Student: The target is UPF0102 protein Nmul_A0195 from Nitrosospira multiformis: MTLRLKGNQAERYAEAFLAGHRLVLVQRNYRCRFGEIDLIMRDGETLVFVEVRMRTNRNFGDAGSSITLSKQRKVVRAARHYLLSLRTEPCCRFDAVLLSGNEGRDIEWIRNAFDVNYS

The starting antibody Fv, numbered sequentially along each chain, is: VH: QVQLQQSGPRLVRPSQTLSLTCAISGDSISSPGYMWSWIRQSPSRGLEWLGRTYYISGWGDKYAVSVESRITVNPDTSRNQFTLQLNSVTPEDTALYYCARARETELLYYYPDYWGQGTLVTVSS VL: QSALTQPASVSGSPGQSITISCTGTSSDVGGINAVHWYQQHPDKAPKVLLYEDSKRPSGVSSRFSGSKSGNTASLTISGLQAEDQADYHCQSLLKLIRPVFGGGTKLTVL

Backbone model:
């Protein structure tokens, strides 16, 4: 792809941020027929599936930065698709990195961000 | 209507191979969205997943760590059935053995939704 | 090999609600992990009651409900009936790929 998207820029910022916290990149932009994963990182021996979101700093009440249950489901499906192809059985978790448009100064890293009941 | 019919011996001697067959009717072993599994049950360990087979070659066989050196699950598409082979059995392998179809959920989790009738296998001399 | 802990037995009277717990870790029960529940009457194969924590397959009574908090999943049976006397098993995936069962819970209806 010769075009650079704003989302791709946010993902590179998130990757650099997580690398500064000793996470190691495994793969960018994993895609399969069930969904996609922005970043797959390794925290020691744990695989970390990372959802990167660019928050809009609009007035109070802006819920655009929230990760919907529908999006969480797609990420989980893609992660299981990835895991089923591995010969190893690593521990894993799902994190989110929320970036503000304010030059990335407002980075929120949420470990285990998908800790919700899927119904 | 899906049915799973098990067959195989009820008594096996220690060090021999336990072989069980699960015949499938009302569905095809190659249908996408299902994994074909063996599960056993004993009073001491409860339900224990043993292994499964799947039609996608990269996701084929997977086995429980406790038995992975001794177990094979083989599909037979021509007879629409799958088998369990458990080598080098000991009395600790005495259990009620079930085959099962594991149904894929939207999140790619799998849960057994149809079970065979069960085969009680005793391992003793 | 059970990685999931269930009480060995639970009892209740007809009409009561009872809850059966299934405790594991963040690698099998907590977070985005899915827990499934099965009912098993004597001499019968298990039958799925709930999948993905709280979803009911067609034909399963609304008296059966599920929830999860932290690393503990719960099956609740409301309006307890004599036919609910059975063994109940939870099941999840260790590390999202390896099926594991709880030790099972015998429910006695007094």
């Amino acid at each position: 792809m010769t075009l650079r998207l704003k989302g791709n820029q946010a993902e590179r910022y998130a990757e650099a941020f997580l690398a500064g916290h000793r996470l190691v990149l495994v793969q960018r932009n994993y895609r399969c027929r069930f969904g996609e994963i922005d970043l797959i990182m390794r925290d020691g021996e744990t695989l970390v599936f990372v959802e990167v979101r660019m928050r809009t700093n609009r007035n109070f009440g802006d819920a655009g930065s929230s990760i919907t249950l529908s999006k969480q489901r797609k990420v989980v499906r893609a992660a299981r698709h990835y895991l089923l192809s591995l010969r190893t059985e690593p521990c894993c978790r799902f994190d989110a990195v929320l970036l503000s448009g304010n030059e990335g100064r407002d980075i929120e890293w949420i470990r285990n961000a998908f800790d919700v009941n899927y119904s | 209507q899906v049915q799973l019919q098990q067959s195989g011996p009820r008594l096996v001697r220690p060090s021999q191979t336990l072989s069980l067959t699960c015949a499938i009717s009302g569905d095809s072993i190659s249908s996408p969205g299902y994994m074909w599994s063996w599960i056993r049950q004993s009073p001491s360990r409860g339900l224990e997943w043993l292994g499964r087979t799947y039609y996608i070659s990269g996701w084929g066989d997977k086995y429980a760590v406790s038995v992975e050196s001794r177990i094979t699950v083989n599909p037979d598409t021509s007879r629409n059935q799958f088998t369990l082979q458990l080598n080098s059995v000991t009395p600790e392998d005495t259990a009620l053995y079930y085959c099962a179809r594991a149904r894929e959920t939207e999140l790619l989790y799998y849960y057994p939704d149809y079970w065979g009738q069960g085969t009680l296998v005793t391992v003793s001399s | 090999q059970s990685a999931l802990t269930q009480p060995a037995s639970v009892s209740g009277s007809p009409g009561q609600s009872i809850t059966i717990s299934c405790t594991g870790t963040s690698s099998d029960v907590g977070g985005i992990n899915a827990v499934h529940w099965y009912q098993q009457h004597p001499d019968k194969a298990p039958k799925v009651l709930l999948y993905e924590d709280s979803k009911r397959p067609s034909g399963v009574s609304s008296r059966f409900s599920g929830s999860k908090s932290g690393n503990t999943a719960s099956l609740t049976i409301s309006g307890l009936q004599a036919e609910d006397q059975a063994d109940y098993h939870c099941q999840s995936l260790l590390k999202l790929i390896r099926p594991v069962f709880g030790g099972g819970t015998k429910l006695t209806v007094l």

Tutor: All structures and binding outcomes here are computational predictions of the interface, not measurements.

Student: What does heavy-chain L107Q+Y109W do?

Tutor: It is predicted to be tolerated, with no real change, so the starting design stays as our template. Heavy-chain Gln107 keeps the leucine's contact with target Arg73 but loses target Tyr118. Heavy-chain Trp109 lies against target Arg80 as the tyrosine does, suggesting that one aromatic ring can stand in for another.

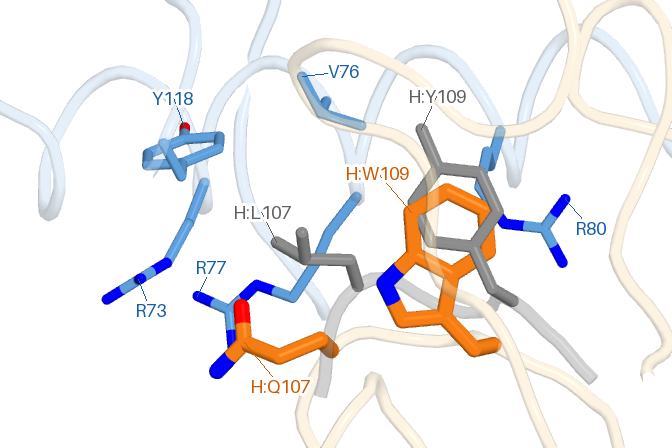
Heavy-chain L107Q+Y109W near target Arg73, Arg80 and Tyr118, with old side chains gray, new ones orange and target residues blue. Here and below, any dashes link polar atoms that lie close in one sampled model; the text counts only contacts that most of the models share.

Student: And light-chain I32L+R98P?

Tutor: The predicted effect is strongly negative. In the template, CDR-L1 Ile32 rests on target Val76, Phe94 and Phe114, while CDR-L3 Arg98 forms a salt bridge with target Glu89. The variant cannot be placed reliably, so contacts cannot show which substitution is responsible.

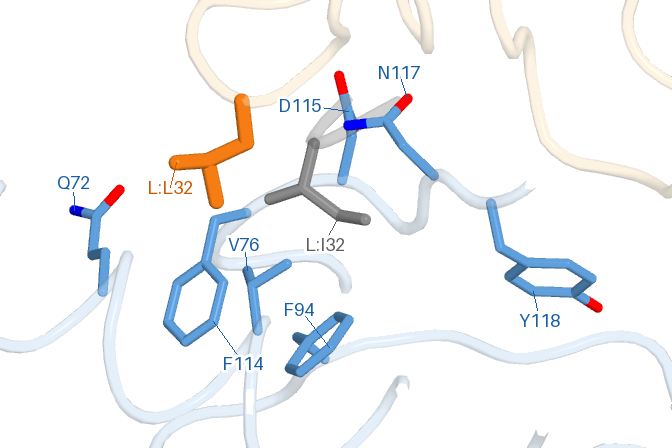
Light-chain I32L beside target Val76, Phe94 and Phe114.

Student: What about light-chain I97T alone?

Tutor: It is expected to enhance affinity, and this variant becomes the template. In CDR-L3, Thr97 keeps the isoleucine's contacts with target Leu83 and Leu84 but leaves Glu89. Heavy-chain Arg52 and Tyr109 gain hydrogen bonds to the target's Leu84 backbone and Arg80 respectively, and heavy-chain Glu104 pairs with target Arg33, although other CDR-H3 contacts go. The smaller, more polar side chain may let the loops settle differently.

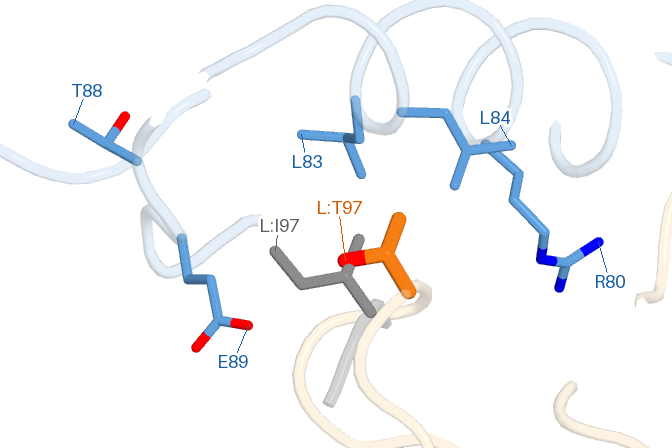
Light-chain I97T with target Leu83, Leu84 and Glu89.

Student: How does heavy-chain Y110I + light-chain T97D fare?

Tutor: It is predicted to be severely damaging. The template's heavy-chain Tyr110 and light-chain Thr97 both touch target Leu84, and the threonine also meets Leu83. A carboxylate beside these leucines could be costly, but without a dependable pose, that remains a guess.

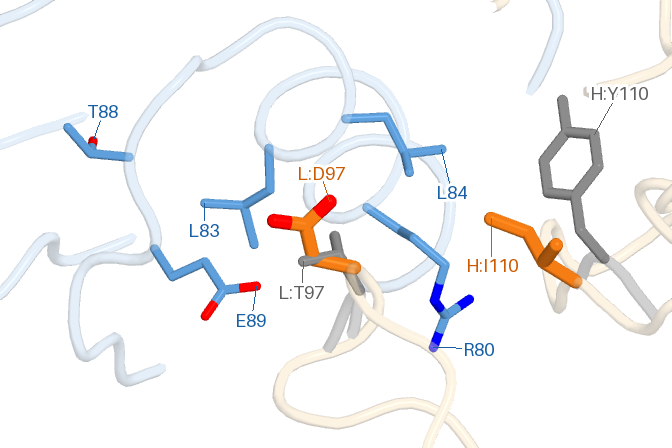
Heavy-chain Y110I + light-chain T97D, overlaid on the template's pose near target Leu83, Leu84 and Glu89.

Student: And heavy-chain E106K + light-chain T97H?

Tutor: This pair is expected to reduce affinity. Heavy-chain Glu106 makes a backbone hydrogen bond to target Arg77, which the lysine only grazes. Light-chain His97 reaches target Glu89 and Pro90 but leaves Leu84. Heavy-chain Met35 and Arg52 also lose that leucine, and the salt bridge to target Arg33 disappears. These losses seem to outweigh the gains.

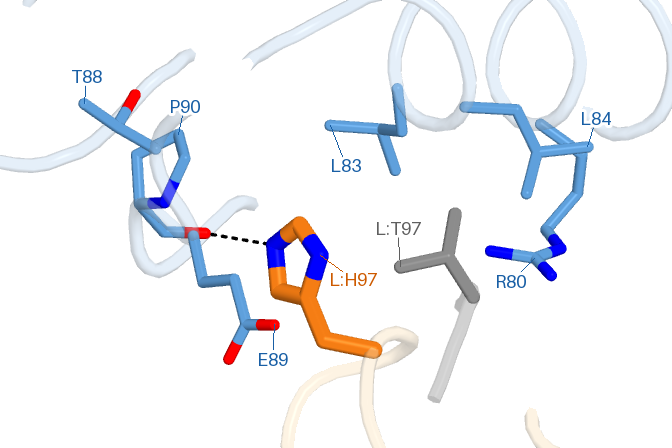
Light-chain T97H among target Leu83, Leu84, Glu89 and Pro90.

Student: What happens with heavy-chain M35Y + light-chain I32G?

Tutor: The predicted effect is sharply negative, and no trustworthy pose emerges. Glycine removes the light-chain side chain that covers target Val76 and Phe94, while tyrosine adds bulk where CDR-H1 Met35 meets target Leu84. Either could upset hydrophobic packing.

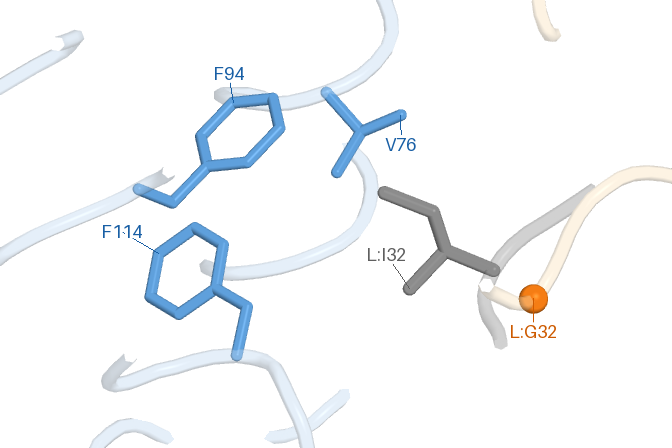
Light-chain I32G, superimposed on the template's pose by target Val76, Phe94 and Phe114.

Student: What does light-chain R98Y do?

Tutor: It is expected to reduce affinity greatly. The tyrosine still touches target Glu89 but lacks the arginine's salt bridge and makes no hydrogen bond in its place. Heavy-chain Lys62 also loses its bond to the backbone of target Leu86. Target Glu89 probably needs a polar interaction here, beyond simple contact.

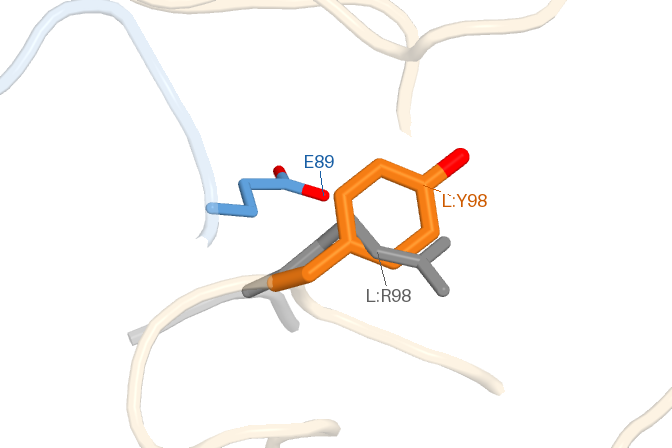
Light-chain R98Y next to target Glu89.

Student: How about heavy-chain Y54H+L108D?

Tutor: It is predicted to be damaging. CDR-H3 Leu108 nestles against target Phe34, Arg80 and His81; aspartate keeps only the Phe34 packing, though it adds a backbone hydrogen bond to Arg80. CDR-H2 His54, unlike the tyrosine, bonds to the backbone of target Leu84, but heavy-chain Arg52 stops doing so. Lost packing is a plausible cause, though the pair does not isolate it.

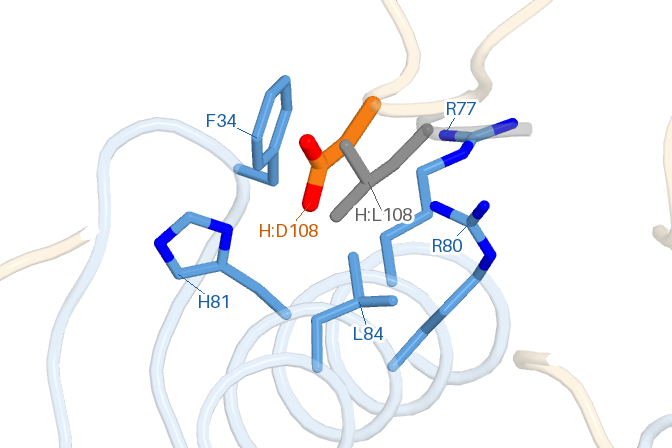
Heavy-chain L108D with target Phe34, Arg80 and His81.

Student: And heavy-chain L107Y + light-chain R98P?

Tutor: A large negative effect is predicted, with no reliable structure to explain it. The template's heavy-chain Leu107 contacts target Arg77 and Arg80. Light-chain Pro98 cannot form the salt bridge to target Glu89 and constrains the backbone. Its presence in another poor variant makes it a suspect, though neither tests it alone.

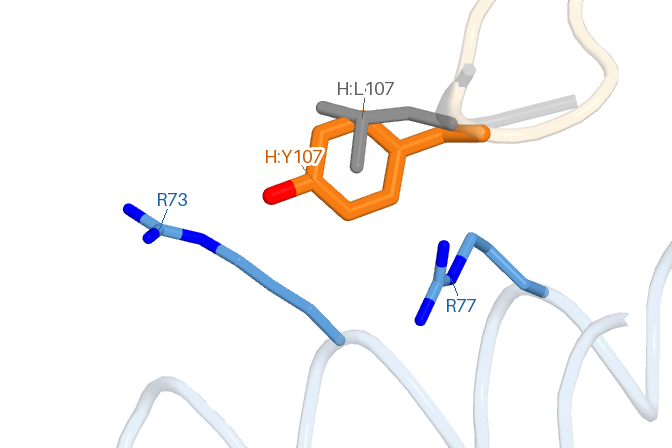
Heavy-chain L107Y, laid over the template's pose near target Arg73 and Arg77.

Student: What about heavy-chain L108G by itself?

Tutor: The predicted effect is negative. Glycine gives up the leucine's packing against target Phe34 and His81 and scarcely reaches Arg80, to which heavy-chain Tyr109 also loses its hydrogen bond. This suggests that filling the space matters.

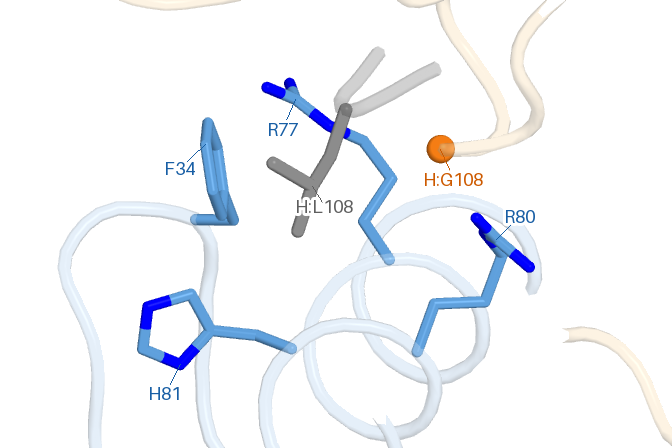
Heavy-chain L108G beside target Phe34, Arg77, Arg80 and His81.

Student: How does heavy-chain L108W + light-chain R98T compare?

Tutor: It is predicted to be advantageous, and both substitutions join light-chain I97T in the template. Heavy-chain Trp108 retains target Phe34, Arg80 and His81, and its broad ring extends to Arg77 and Leu84. Light-chain Thr98 replaces the salt bridge to target Glu89 with hydrogen bonds. Heavy-chain Glu106 gains a salt bridge to target Arg73 as heavy-chain Glu104 loses its own to target Arg33. Either substitution, or both, could supply the benefit.

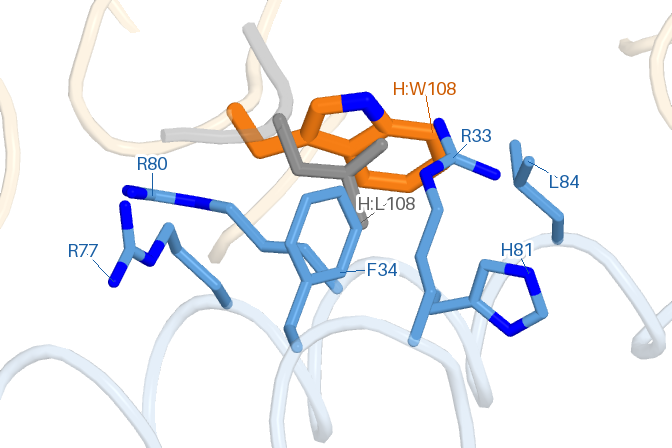
Heavy-chain L108W among target Phe34, Arg77, Arg80, His81 and Leu84.

Student: And light-chain K95W+T98N?

Tutor: That is predicted to be highly damaging. Light-chain Lys95 runs along target Glu89, Pro90 and Cys91 and bonds to the glutamate's backbone, while light-chain Thr98 hydrogen-bonds to the same residue. The new shapes may disrupt this arrangement, but the variant's pose is too uncertain to tell.

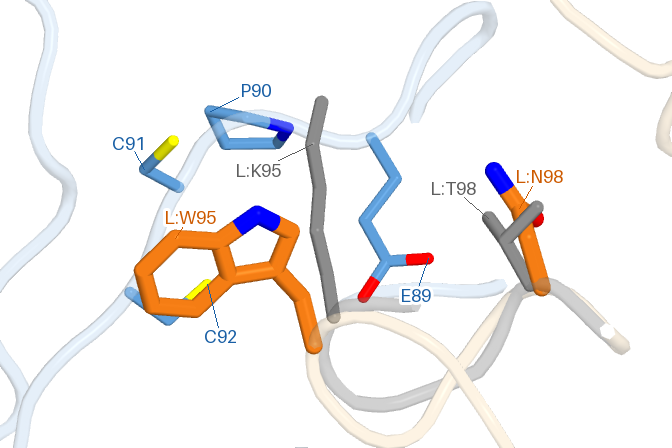
Light-chain K95W+T98N, overlaid on the template's pose by target Glu89, Pro90 and Cys91.

Student: What comes of heavy-chain I56L+L107W?

Tutor: The predicted effect is neutral, so the template stays. Heavy-chain Trp107 keeps the leucine's contacts and adds target Leu69, Gln72, Val76 and Val116. In CDR-H2, Ile56 sits against target Leu84, which its replacement merely brushes. The changes might cancel or both matter little; a wider contact area need not raise predicted affinity.

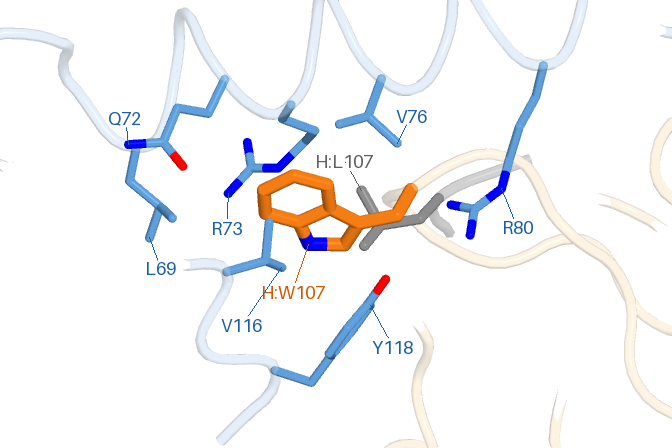
Heavy-chain L107W with target Leu69, Gln72, Arg73, Val76, Val116 and Tyr118.

Student: What about heavy-chain Y109R + light-chain L96F?

Tutor: It is expected to reduce affinity steeply. Light-chain Leu96 fits against target Leu83, Cys92 and Phe94, with backbone hydrogen bonds to Arg80 and Glu89. Heavy-chain Tyr109 lies against target Arg80 and Tyr118. Phenylalanine might crowd the first site and arginine meet charge repulsion at the second, but there is no credible pose to confirm either.

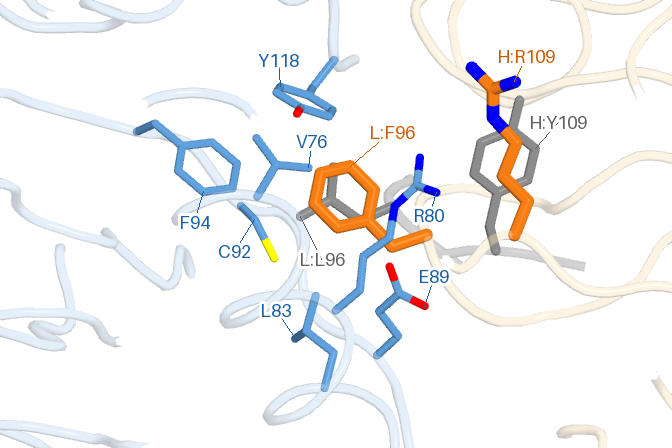
Heavy-chain Y109R + light-chain L96F near target Arg80, Leu83, Cys92, Phe94 and Tyr118.

Student: And heavy-chain Y109E + light-chain G30R?

Tutor: The predicted effect is strongly positive, and both are carried forward. Heavy-chain Glu109 preserves the tyrosine's packing while adding a salt bridge to target Arg80 and a hydrogen bond to target Tyr118. Heavy-chain Thr105 and Leu107 also gain hydrogen bonds to that target tyrosine. Light-chain position 30 has no lasting target contact before or after, so the glutamate is the likelier contributor, though it is not tested alone.

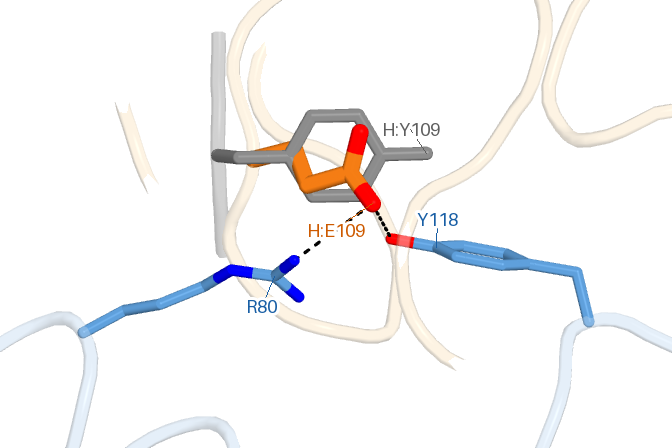
Heavy-chain Y109E beside target Arg80 and Tyr118.

Student: Which design ranks highest overall?

Tutor: The one with heavy-chain L108W+Y109E and light-chain G30R+I97T+R98T, predicted to bind far better than the start: VH: QVQLQQSGPRLVRPSQTLSLTCAISGDSISSPGYMWSWIRQSPSRGLEWLGRTYYISGWGDKYAVSVESRITVNPDTSRNQFTLQLNSVTPEDTALYYCARARETELWEYYPDYWGQGTLVTVSS VL: QSALTQPASVSGSPGQSITISCTGTSSDVRGINAVHWYQQHPDKAPKVLLYEDSKRPSGVSSRFSGSKSGNTASLTISGLQAEDQADYHCQSLLKLTTPVFGGGTKLTVL

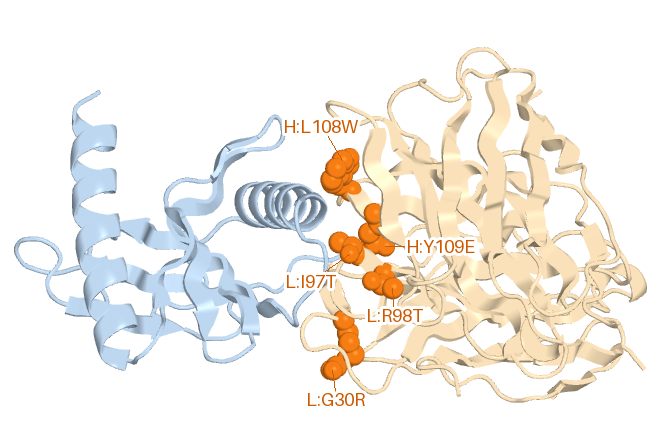
The whole final complex, with the target pale blue, the binder pale orange and side chains that differ from the start as orange spheres.

Student: So what does this target want from a binder?

Tutor: The predictions favor an interface carried by CDR-H3 and CDR-L3. At heavy-chain 108, they favor a large hydrophobic side chain, such as tryptophan, against target Phe34, Arg80, His81 and Leu84. Glutamates at heavy-chain 106 and 109 complement target Arg73 and Arg80, while heavy-chain 107 appears more permissive.

Aliphatic light-chain Ile32 and Leu96 cover the target's Val76, Leu83 and Phe94. Around target Glu89, the favored arrangement is light-chain Lys95 with small, hydrogen-bonding threonines at light-chain 97 and 98.

The clearest things to avoid are glycine at heavy-chain 108 and tyrosine at light-chain 98. With less certainty, since the substitutions come in pairs, the predictions also disfavor positive charge at heavy-chain 106 or 109, aspartate at heavy-chain 108 or light-chain 97, proline at light-chain 98, and reshaping light-chain 32, 95 or 96.